# Designing a minibinder against a Corynebacterium phosphotyrosine phosphatase domain

How does a small helical protein grip a surface studded with carboxylates? Charged groups are comfortable in water, and covering them is costly unless the binder offers something in return. That was the problem posed by this site on a phosphotyrosine protein phosphatase I domain-containing protein from Corynebacterium, where acidic loops lie beside a few nonpolar side chains and both ends of the chain.

Target sequence: MSEVLFVSSSNMGLSRVLEGLLRQAAPGLTVLSAGISIDDDDRGLDEDARRALCEVGARCDGDPHQLTPSLADSADVVIVVGKIDVSDYIAPDVETERWEYDDPADRGIYGYSRYAELRDFFTLRVNTLAERFAA

Starting binder: SEFERLLRDFKRYSRDLKRYVRERFGGAGRKLLREIDGIYERVKRMIRKKAREAKTEAQKRFAIELVRRRIRTGRNYLERKVEELERAQ

Backbone model:
């Protein structure tokens, strides 16, 4: 079974939204996510991110995970979300893509509205990725 | 199988590249030799996992494509590092 890994900083928000969307679009795919700077006290999923997923019938259960080289080595593709530096975690032979975005927070948009915009912005790209692995 | 062929070919590539790096750069190539070994081991692990997991011919064909991409990415990196060493003289 093919495996896609989304990576963000905290693994409480955007990487979890993308994980939920891709899992919904490609049920035969193993979809995981991790963060490079997780908080040991974080549990579950940002409530606003959960709401944004719920609106499109998606979900992302479980807790945040720390990115490790072993996790990245096992992925068929790693999607690095945003501008974070992952060079300490990802071996040079690992297939990677960087998914950048204009953060709604830079326009004063936070919370649920921020995640809804990001969800909508990435939906086509998620669906294209799902189709690649369905073929 | 094509998985066996991919592994055999990449093993030969890795061996030949290590020999070249040793002869051309000596001690200056020591880090690159370790990187060649690391990439070889990860590619071998991936090939064996994919060979074990792929059940249908369609799954095998897709897995082979993923392995080829990983090998290409690894080779591109290693060949760039060789060029950097050559320029560092």
């Amino acid at each position: 079974m093919s495996e896609v890994l989304f990576v963000s900083s905290s693994n409480m928000g955007l990487s979890r939204v993308l994980e939920g969307l891709l899992r919904q679009a490609a049920p035969g795919l193993t979809v995981l996510s991790a963060g490079i700077s997780i908080d040991d006290d974080d549990r579950g999923l940002d409530e606003d991110a959960r709401r944004a997923l719920c609106e499109v019938g998606a979900r992302c259960d479980g807790d945040p995970h720390q990115l490790t080289p072993s996790l990245a080595d096992s992925a068929d593709v790693v999607i690095v979300v945003g501008k974070i530096d992952v060079s300490d975690y990802i071996a040079p032979d690992v297939e990677t893509e960087r998914w950048e975005y204009d953060d709604p927070a830079d326009r004063g948009i936070y919370g649920y509205s921020r995640y809804a915009e990001l969800r909508d912005f990435f939906t086509l790209r998620v669906n294209t990725l799902a189709e690649r692995f369905a073929a | 199988s094509e998985f066996e062929r991919l592994l055999r070919d990449f093993k030969r590539y890795s061996r030949d590249l290590k020999r070249y790096v040793r002869e051309r750069f000596g001690g200056a190539g020591r880090k690159l030799l370790r990187e060649i070994d690391g990439i070889y081991e990860r590619v071998k692990r991936m090939i064996r996992k994919k060979a074990r997991e792929a059940k249908t011919e369609a799954q095998k064909r897709f897995a082979i494509e993923l392995v080829r991409r990983r090998i290409r990415t690894g080779r591109n990196y290693l060949e760039r590092k060789v060029e950097e060493l050559e320029r560092a003289q």

All structures and binding effects described here came from computer prediction, and none from a laboratory experiment.

The 89-residue binder faced the target with its second and third helices. Binder residues I39, R42, R70, T73 and Y77 gathered around the target's A91–E95 loop. Further along, binder K50 and L66 met target D76, while F62 and L66 lay against target F133. Each design was compared with the parent sequence, meaning the best one found up to that point.

## Design 1: T73I

The T73I mutation was predicted to boost binding. In helix 3, threonine had rested against target D93 and hydrogen-bonded to E95. Isoleucine gave up that bond and packed against both residues. Meanwhile, binder R69 formed a salt bridge with E95, and binder R42 added packing against D93.

Even acidic side chains have carbon stems that a nonpolar group can cover. Isoleucine probably exploited these while arginine took over as the polar partner of E95. This design became the parent sequence.

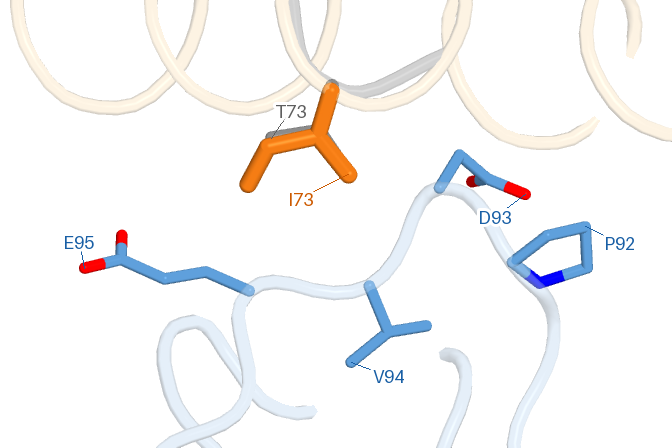
T73I beside target P92, D93, V94 and E95, with the old side chain in gray, the new one in orange and target residues in blue. Here and below, any dashes link polar atoms that lie close in one sampled model; only those that persist from model to model count as bonds in the text.

## Design 2: R70V and G74D

Together, R70V and G74D scored far below the parent sequence, and no reliable complex was predicted. From helix 3, R70 had formed a salt bridge with target D93, packed against D93 and V94, and hydrogen-bonded to the backbone of target D73 and D93. Valine has neither the reach nor the polar groups for that job.

Binder G74 had only grazed D93, and an aspartate there could put two negative charges close together. Either mutation might have been responsible, and neither was kept.

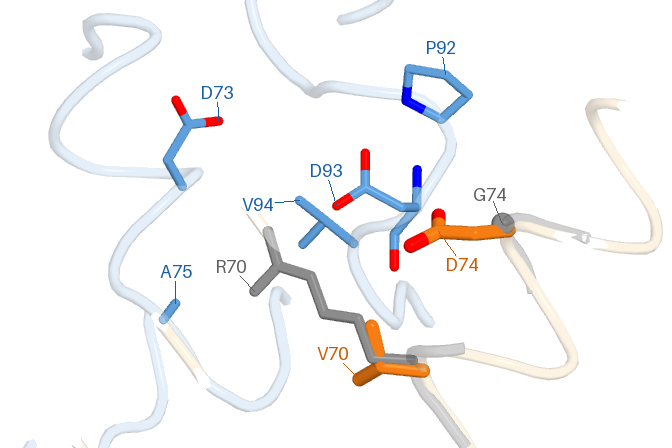
R70V and G74D overlaid on the parent's pose, with target D73, A75, P92, D93 and V94.

## Design 3: R42I

With R42I, predicted binding was sharply reduced. This helix 2 arginine had lain against target D73, A91 and D93 while pairing with the charge of D93. The variant had no dependable docked structure to inspect, but a short, uncharged isoleucine would be expected to leave that acidic patch less well compensated. R42 stayed.

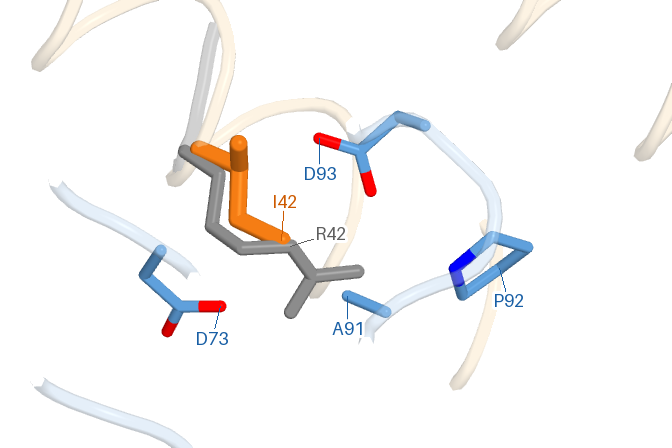
R42I overlaid on the parent's pose, with target D73, A91, P92 and D93.

## Design 4: A54G

A54G left predicted binding essentially unchanged. The alanine sat in the loop between helices 2 and 3, just brushing target M1, and glycine made no consistent contact. The methyl group apparently contributed little, and the parent sequence was retained.

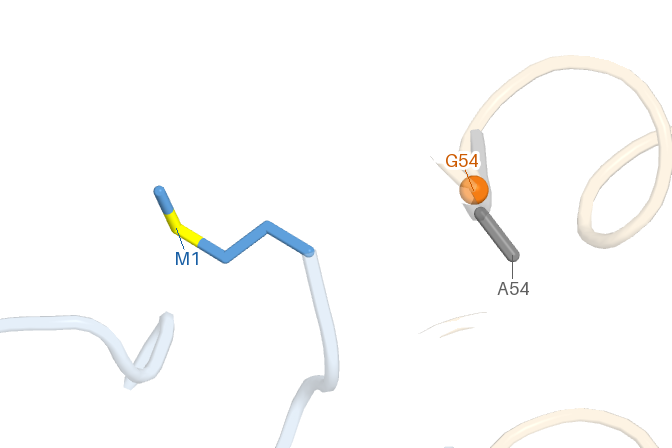
A54G near target M1.

## Design 5: Y77L

The Y77L design underperformed badly in silico. Y77, on helix 3, had packed against target P92, and with leucine the binder found no convincing placement. Aromatic rings stack well against proline, whose ring hydrogens interact favorably with the aromatic face. Leucine is hydrophobic but lacks that flat surface, which may explain the result. The tyrosine was kept.

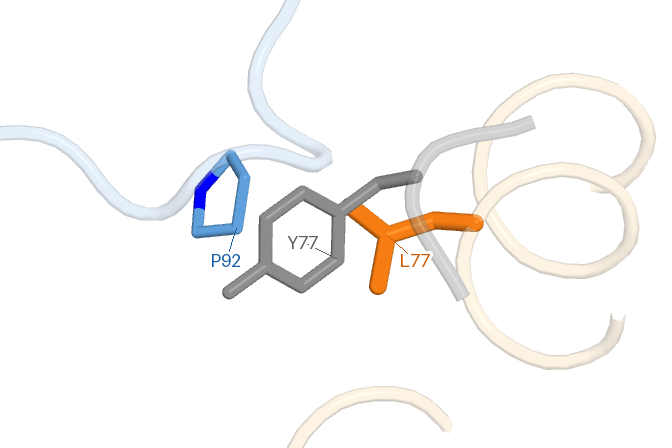
Y77L next to target P92.

## Design 6: L66F

L66F was predicted to diminish binding severely. In helix 3, the leucine had fitted against target D76 and F133. Phenylalanine might seem a natural partner for another aromatic ring, yet the predicted docking became unreliable. The larger, more rigid side chain probably did not fit the available space, and L66 remained.

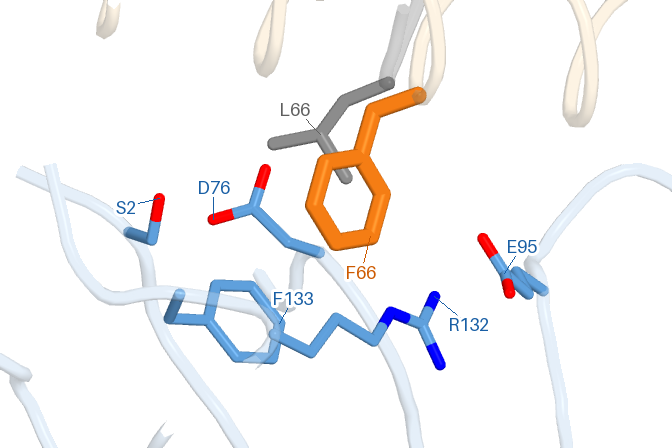
L66F among target S2, D76, E95, R132 and F133.

## Design 7: F62Q and L66A

Combining F62Q with L66A put the design far below the parent sequence in silico. F62, early in helix 3, had packed against target R132 and F133. Glutamine instead hydrogen-bonded to target S2 and the backbone of F133. Alanine at position 66 lost F133 and scarcely reached D76. The binder also shifted on the target, and its R42 stopped packing against D93.

The new hydrogen bonds seemingly could not replace the nonpolar cover over F133, although the two mutations' effects could not be separated. Both were dropped.

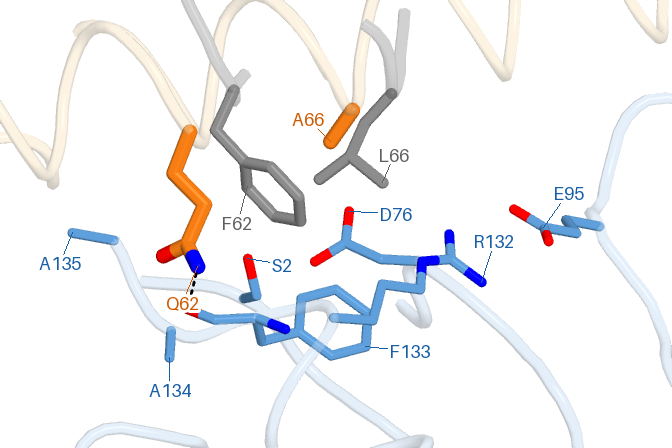
F62Q and L66A with target S2, D76, E95, R132, F133, A134 and A135.

## Design 8: F62L and R70V

Predicted binding fell steeply when F62L was paired with R70V, and there was no trustworthy complex to examine. Leucine replaced the ring that had touched target R132 and F133, while valine removed the arginine's charge and hydrogen-bonding groups from beside target D73 and D93.

R70V had now appeared in two designs with large predicted losses, making it the natural suspect, though it had a companion each time. The parent sequence stood.

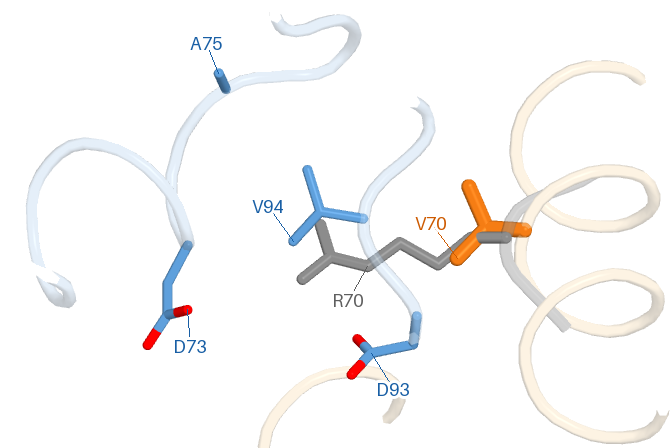
R70V overlaid on the parent's pose, with target D73, A75, D93 and V94.

## Design 9: K50L

K50L scored far below the parent sequence. The helix 2 lysine had formed a salt bridge with target D76, and the variant could not be placed with confidence. Leucine offers carbon surface but nothing to balance a carboxylate, so D76 probably needed its positive partner. K50 was preserved.

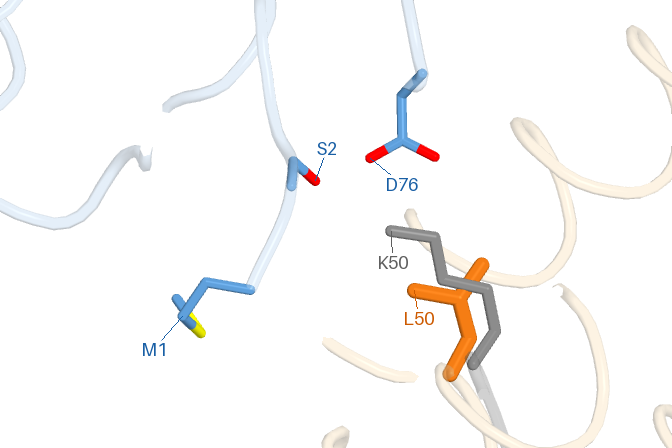
K50L near target M1, S2 and D76.

## Design 10: F62I

Predicted binding was reduced by F62I. Isoleucine kept the contact with target F133 but exchanged R132 for A135, the last residue of the target chain. Binder A58 also settled against A135, while binder R42 lost its packing on D93.

Isoleucine branches right beside the backbone, which restricts its orientations in a helix and may have made the fit awkward. The mutation was not adopted.

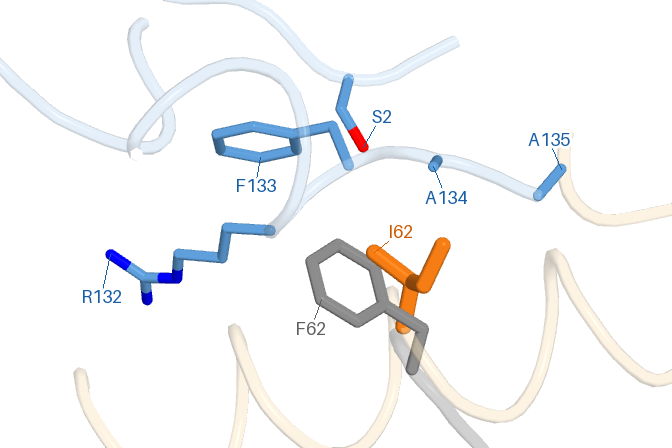
F62I with target S2, R132, F133, A134 and A135.

## Design 11: F62L

On its own, F62L outperformed the parent sequence in silico. Like isoleucine, leucine packed against target F133 and A135, giving up the phenylalanine's contact with R132. This time, however, binder E65 formed a salt bridge with R132, and R42 held its packing.

Leucine branches further from the backbone and suits helices well, so it may have covered F133 comfortably while leaving R132 accessible to a charged partner. The result also pointed to R70V as the main liability in design 8. F62L joined T73I in the parent sequence.

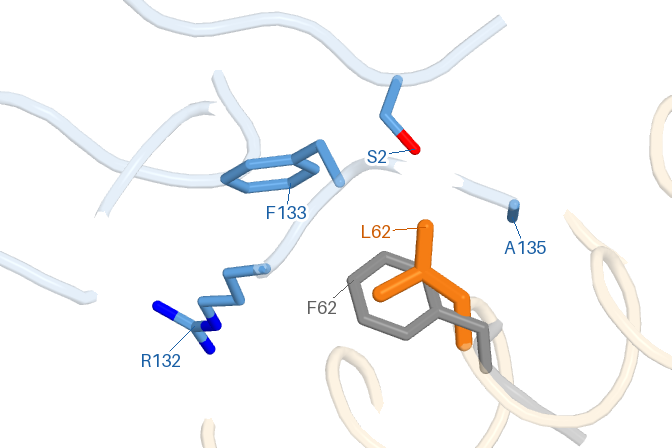
F62L with target S2, R132, F133 and A135.

## Design 12: L66V

L66V underperformed the new parent sequence in silico. Leucine had spanned target D76 and F133, whereas the shorter valine reached only D76. Taken with the phenylalanine result, this suggested a narrow size preference, with enough length to meet F133 but little room for extra bulk. Leucine stayed.

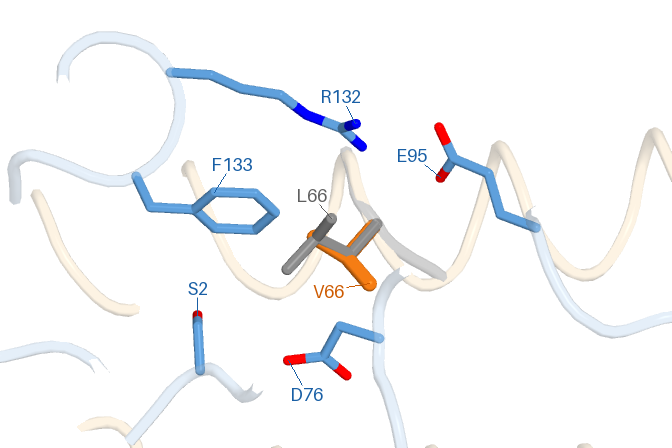
L66V among target S2, D76, E95, R132 and F133.

## Design 13: R42Y and L66Y

The R42Y and L66Y pair was predicted to diminish binding greatly, leaving no credible docked arrangement. Tyrosine at position 42 could not reproduce the salt bridge to target D93. At position 66, it put a large ring where leucine had fitted against target D76 and F133. Both echoed earlier unfavorable substitutions, but their shares of the loss were unknown. Neither was carried forward.

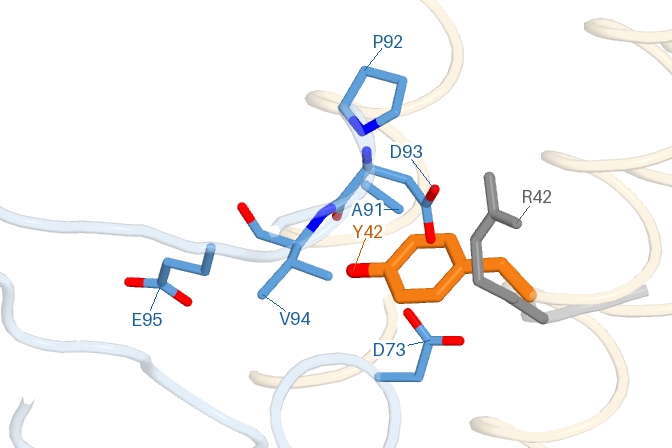
R42Y overlaid on the parent's pose, with target D73, A91, P92, D93, V94 and E95.

## Design 14: E53V

With E53V, predicted binding was about the same. The glutamate, at the end of helix 2, had hydrogen-bonded to the backbone of target M1, which valine only skimmed. A hydrogen bond to an exposed chain end competes with water and may be worth little. The parent sequence kept E53.

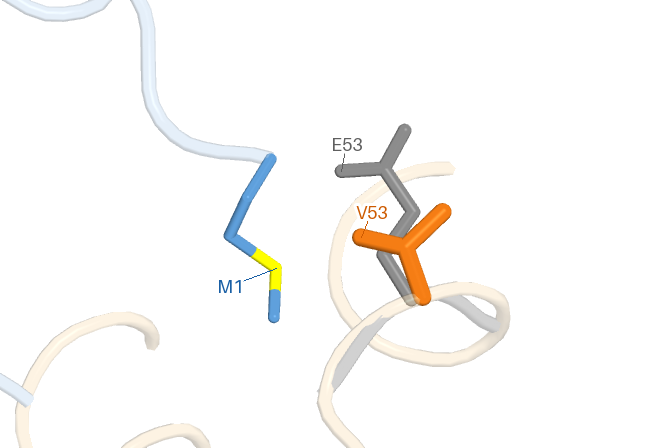
E53V beside target M1.

## Design 15: Q59E

Q59E scored about level with the parent sequence. Near the start of helix 3, glutamine and glutamate alike made only glancing contact with target A135. They are similar in shape, and the added charge apparently mattered little at this edge. The parent sequence was unchanged.

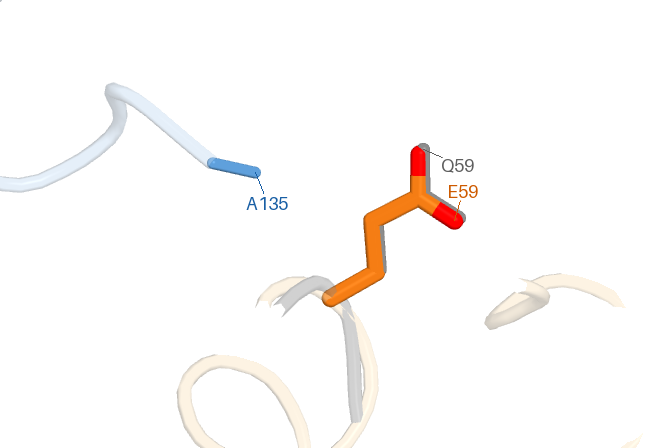
Q59E near target A135.

## Design 16: E57P

The E57P design scored below the parent sequence. Neither residue made steady contact with the target, although binder R42, some distance away, lost its packing on target D93. Proline constrains the backbone and might have altered the start of helix 3, but the local contacts did not explain the result. E57 was retained.

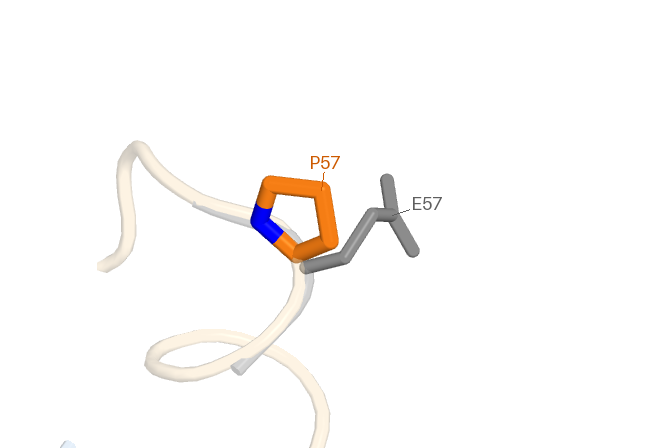
E57P, with no target residue close enough to be drawn.

## Design 17: I73K

I73K was predicted to diminish binding. Lysine preserved the packing against target D93 and E95, added V94, and hydrogen-bonded to target T96 and the backbone of V94. Elsewhere, the salt bridge between binder E65 and target R132 disappeared.

A longer list of contacts was therefore no guarantee of a better prediction. Lysine is flexible and costly to strip of water, and here it sat close to binder R69 and R70 without forming a salt bridge of its own. Compact, nonpolar isoleucine seemed the better match and stayed.

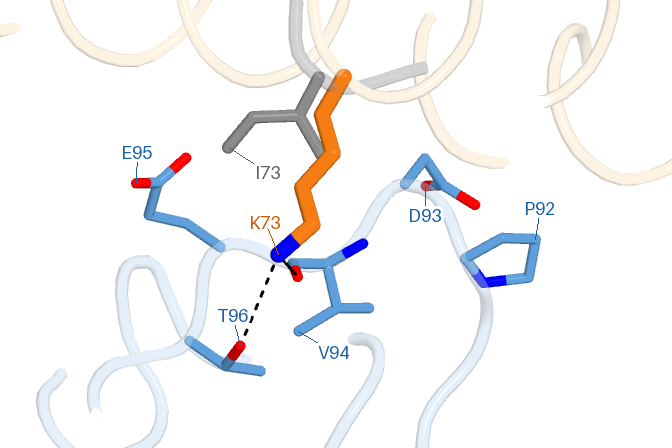
I73K beside target P92, D93, V94, E95 and T96.

## Design 18: E23R and Q59E

With E23R and Q59E together, predicted binding was improved. Position 23, on helix 1, had no lasting target contact as either glutamate or arginine, and position 59 lost its faint touch on target A135.

Q59E alone had been neutral on the same parent sequence, which pointed to E23R or to the combination. A more positive binder might suit this acidic site, but direct contacts offered no explanation. Both mutations were kept.

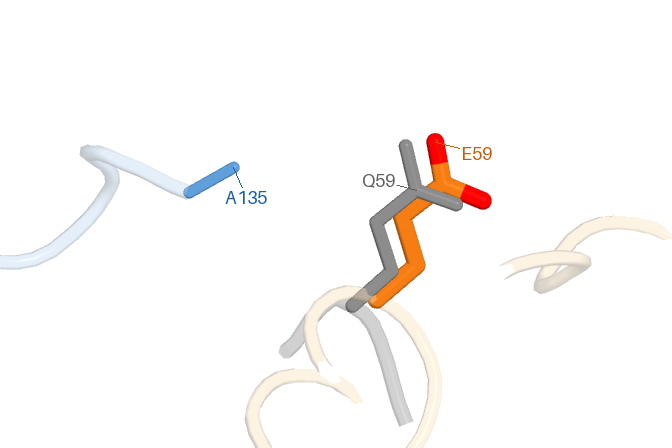
Q59E near target A135.

## The resulting binder

Design 18 was the best overall, carrying E23R, Q59E, F62L and T73I. It scored far above the starting binder in silico, and its interface was predicted with confidence.

Final sequence: SEFERLLRDFKRYSRDLKRYVRRRFGGAGRKLLREIDGIYERVKRMIRKKAREAKTEAEKRLAIELVRRRIRIGRNYLERKVEELERAQ

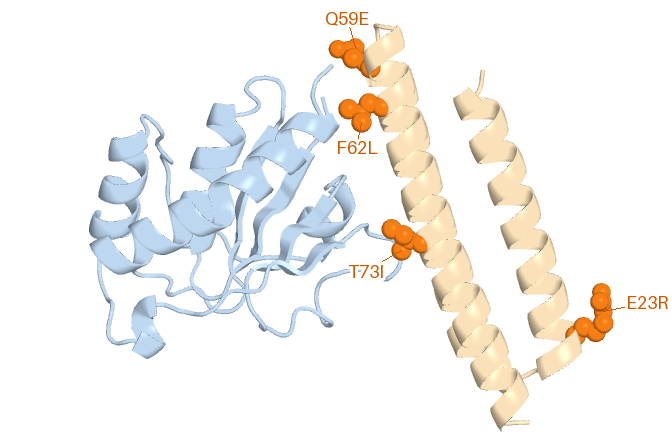
The whole final complex, with the target in pale blue, the binder in pale orange and side chains that differ from the start as orange spheres.

## What this target wants from a binder

The predictions favored long, positive side chains facing the target's aspartates: binder R42 and R70 at D93, and K50 at D76. Every design that replaced one of them suffered a large predicted loss, although R70 was never changed alone. Binder R69 and E65 added salt bridges to target E95 and R132, but were not tested by mutation.

Among these charges, the predictions favored closely fitted nonpolar groups. These were leucines at binder positions 62 and 66 against target F133, isoleucine at 73 across D93 and E95, and the aromatic ring of Y77 on P92. Binder positions 53, 54 and 59, near the target's chain ends, tolerated the changes tried.

The predictions argued against neutralizing the key basic residues, enlarging or shortening L66, using isoleucine at 62 or proline at 57, and trading the packing at 73 for polar contacts.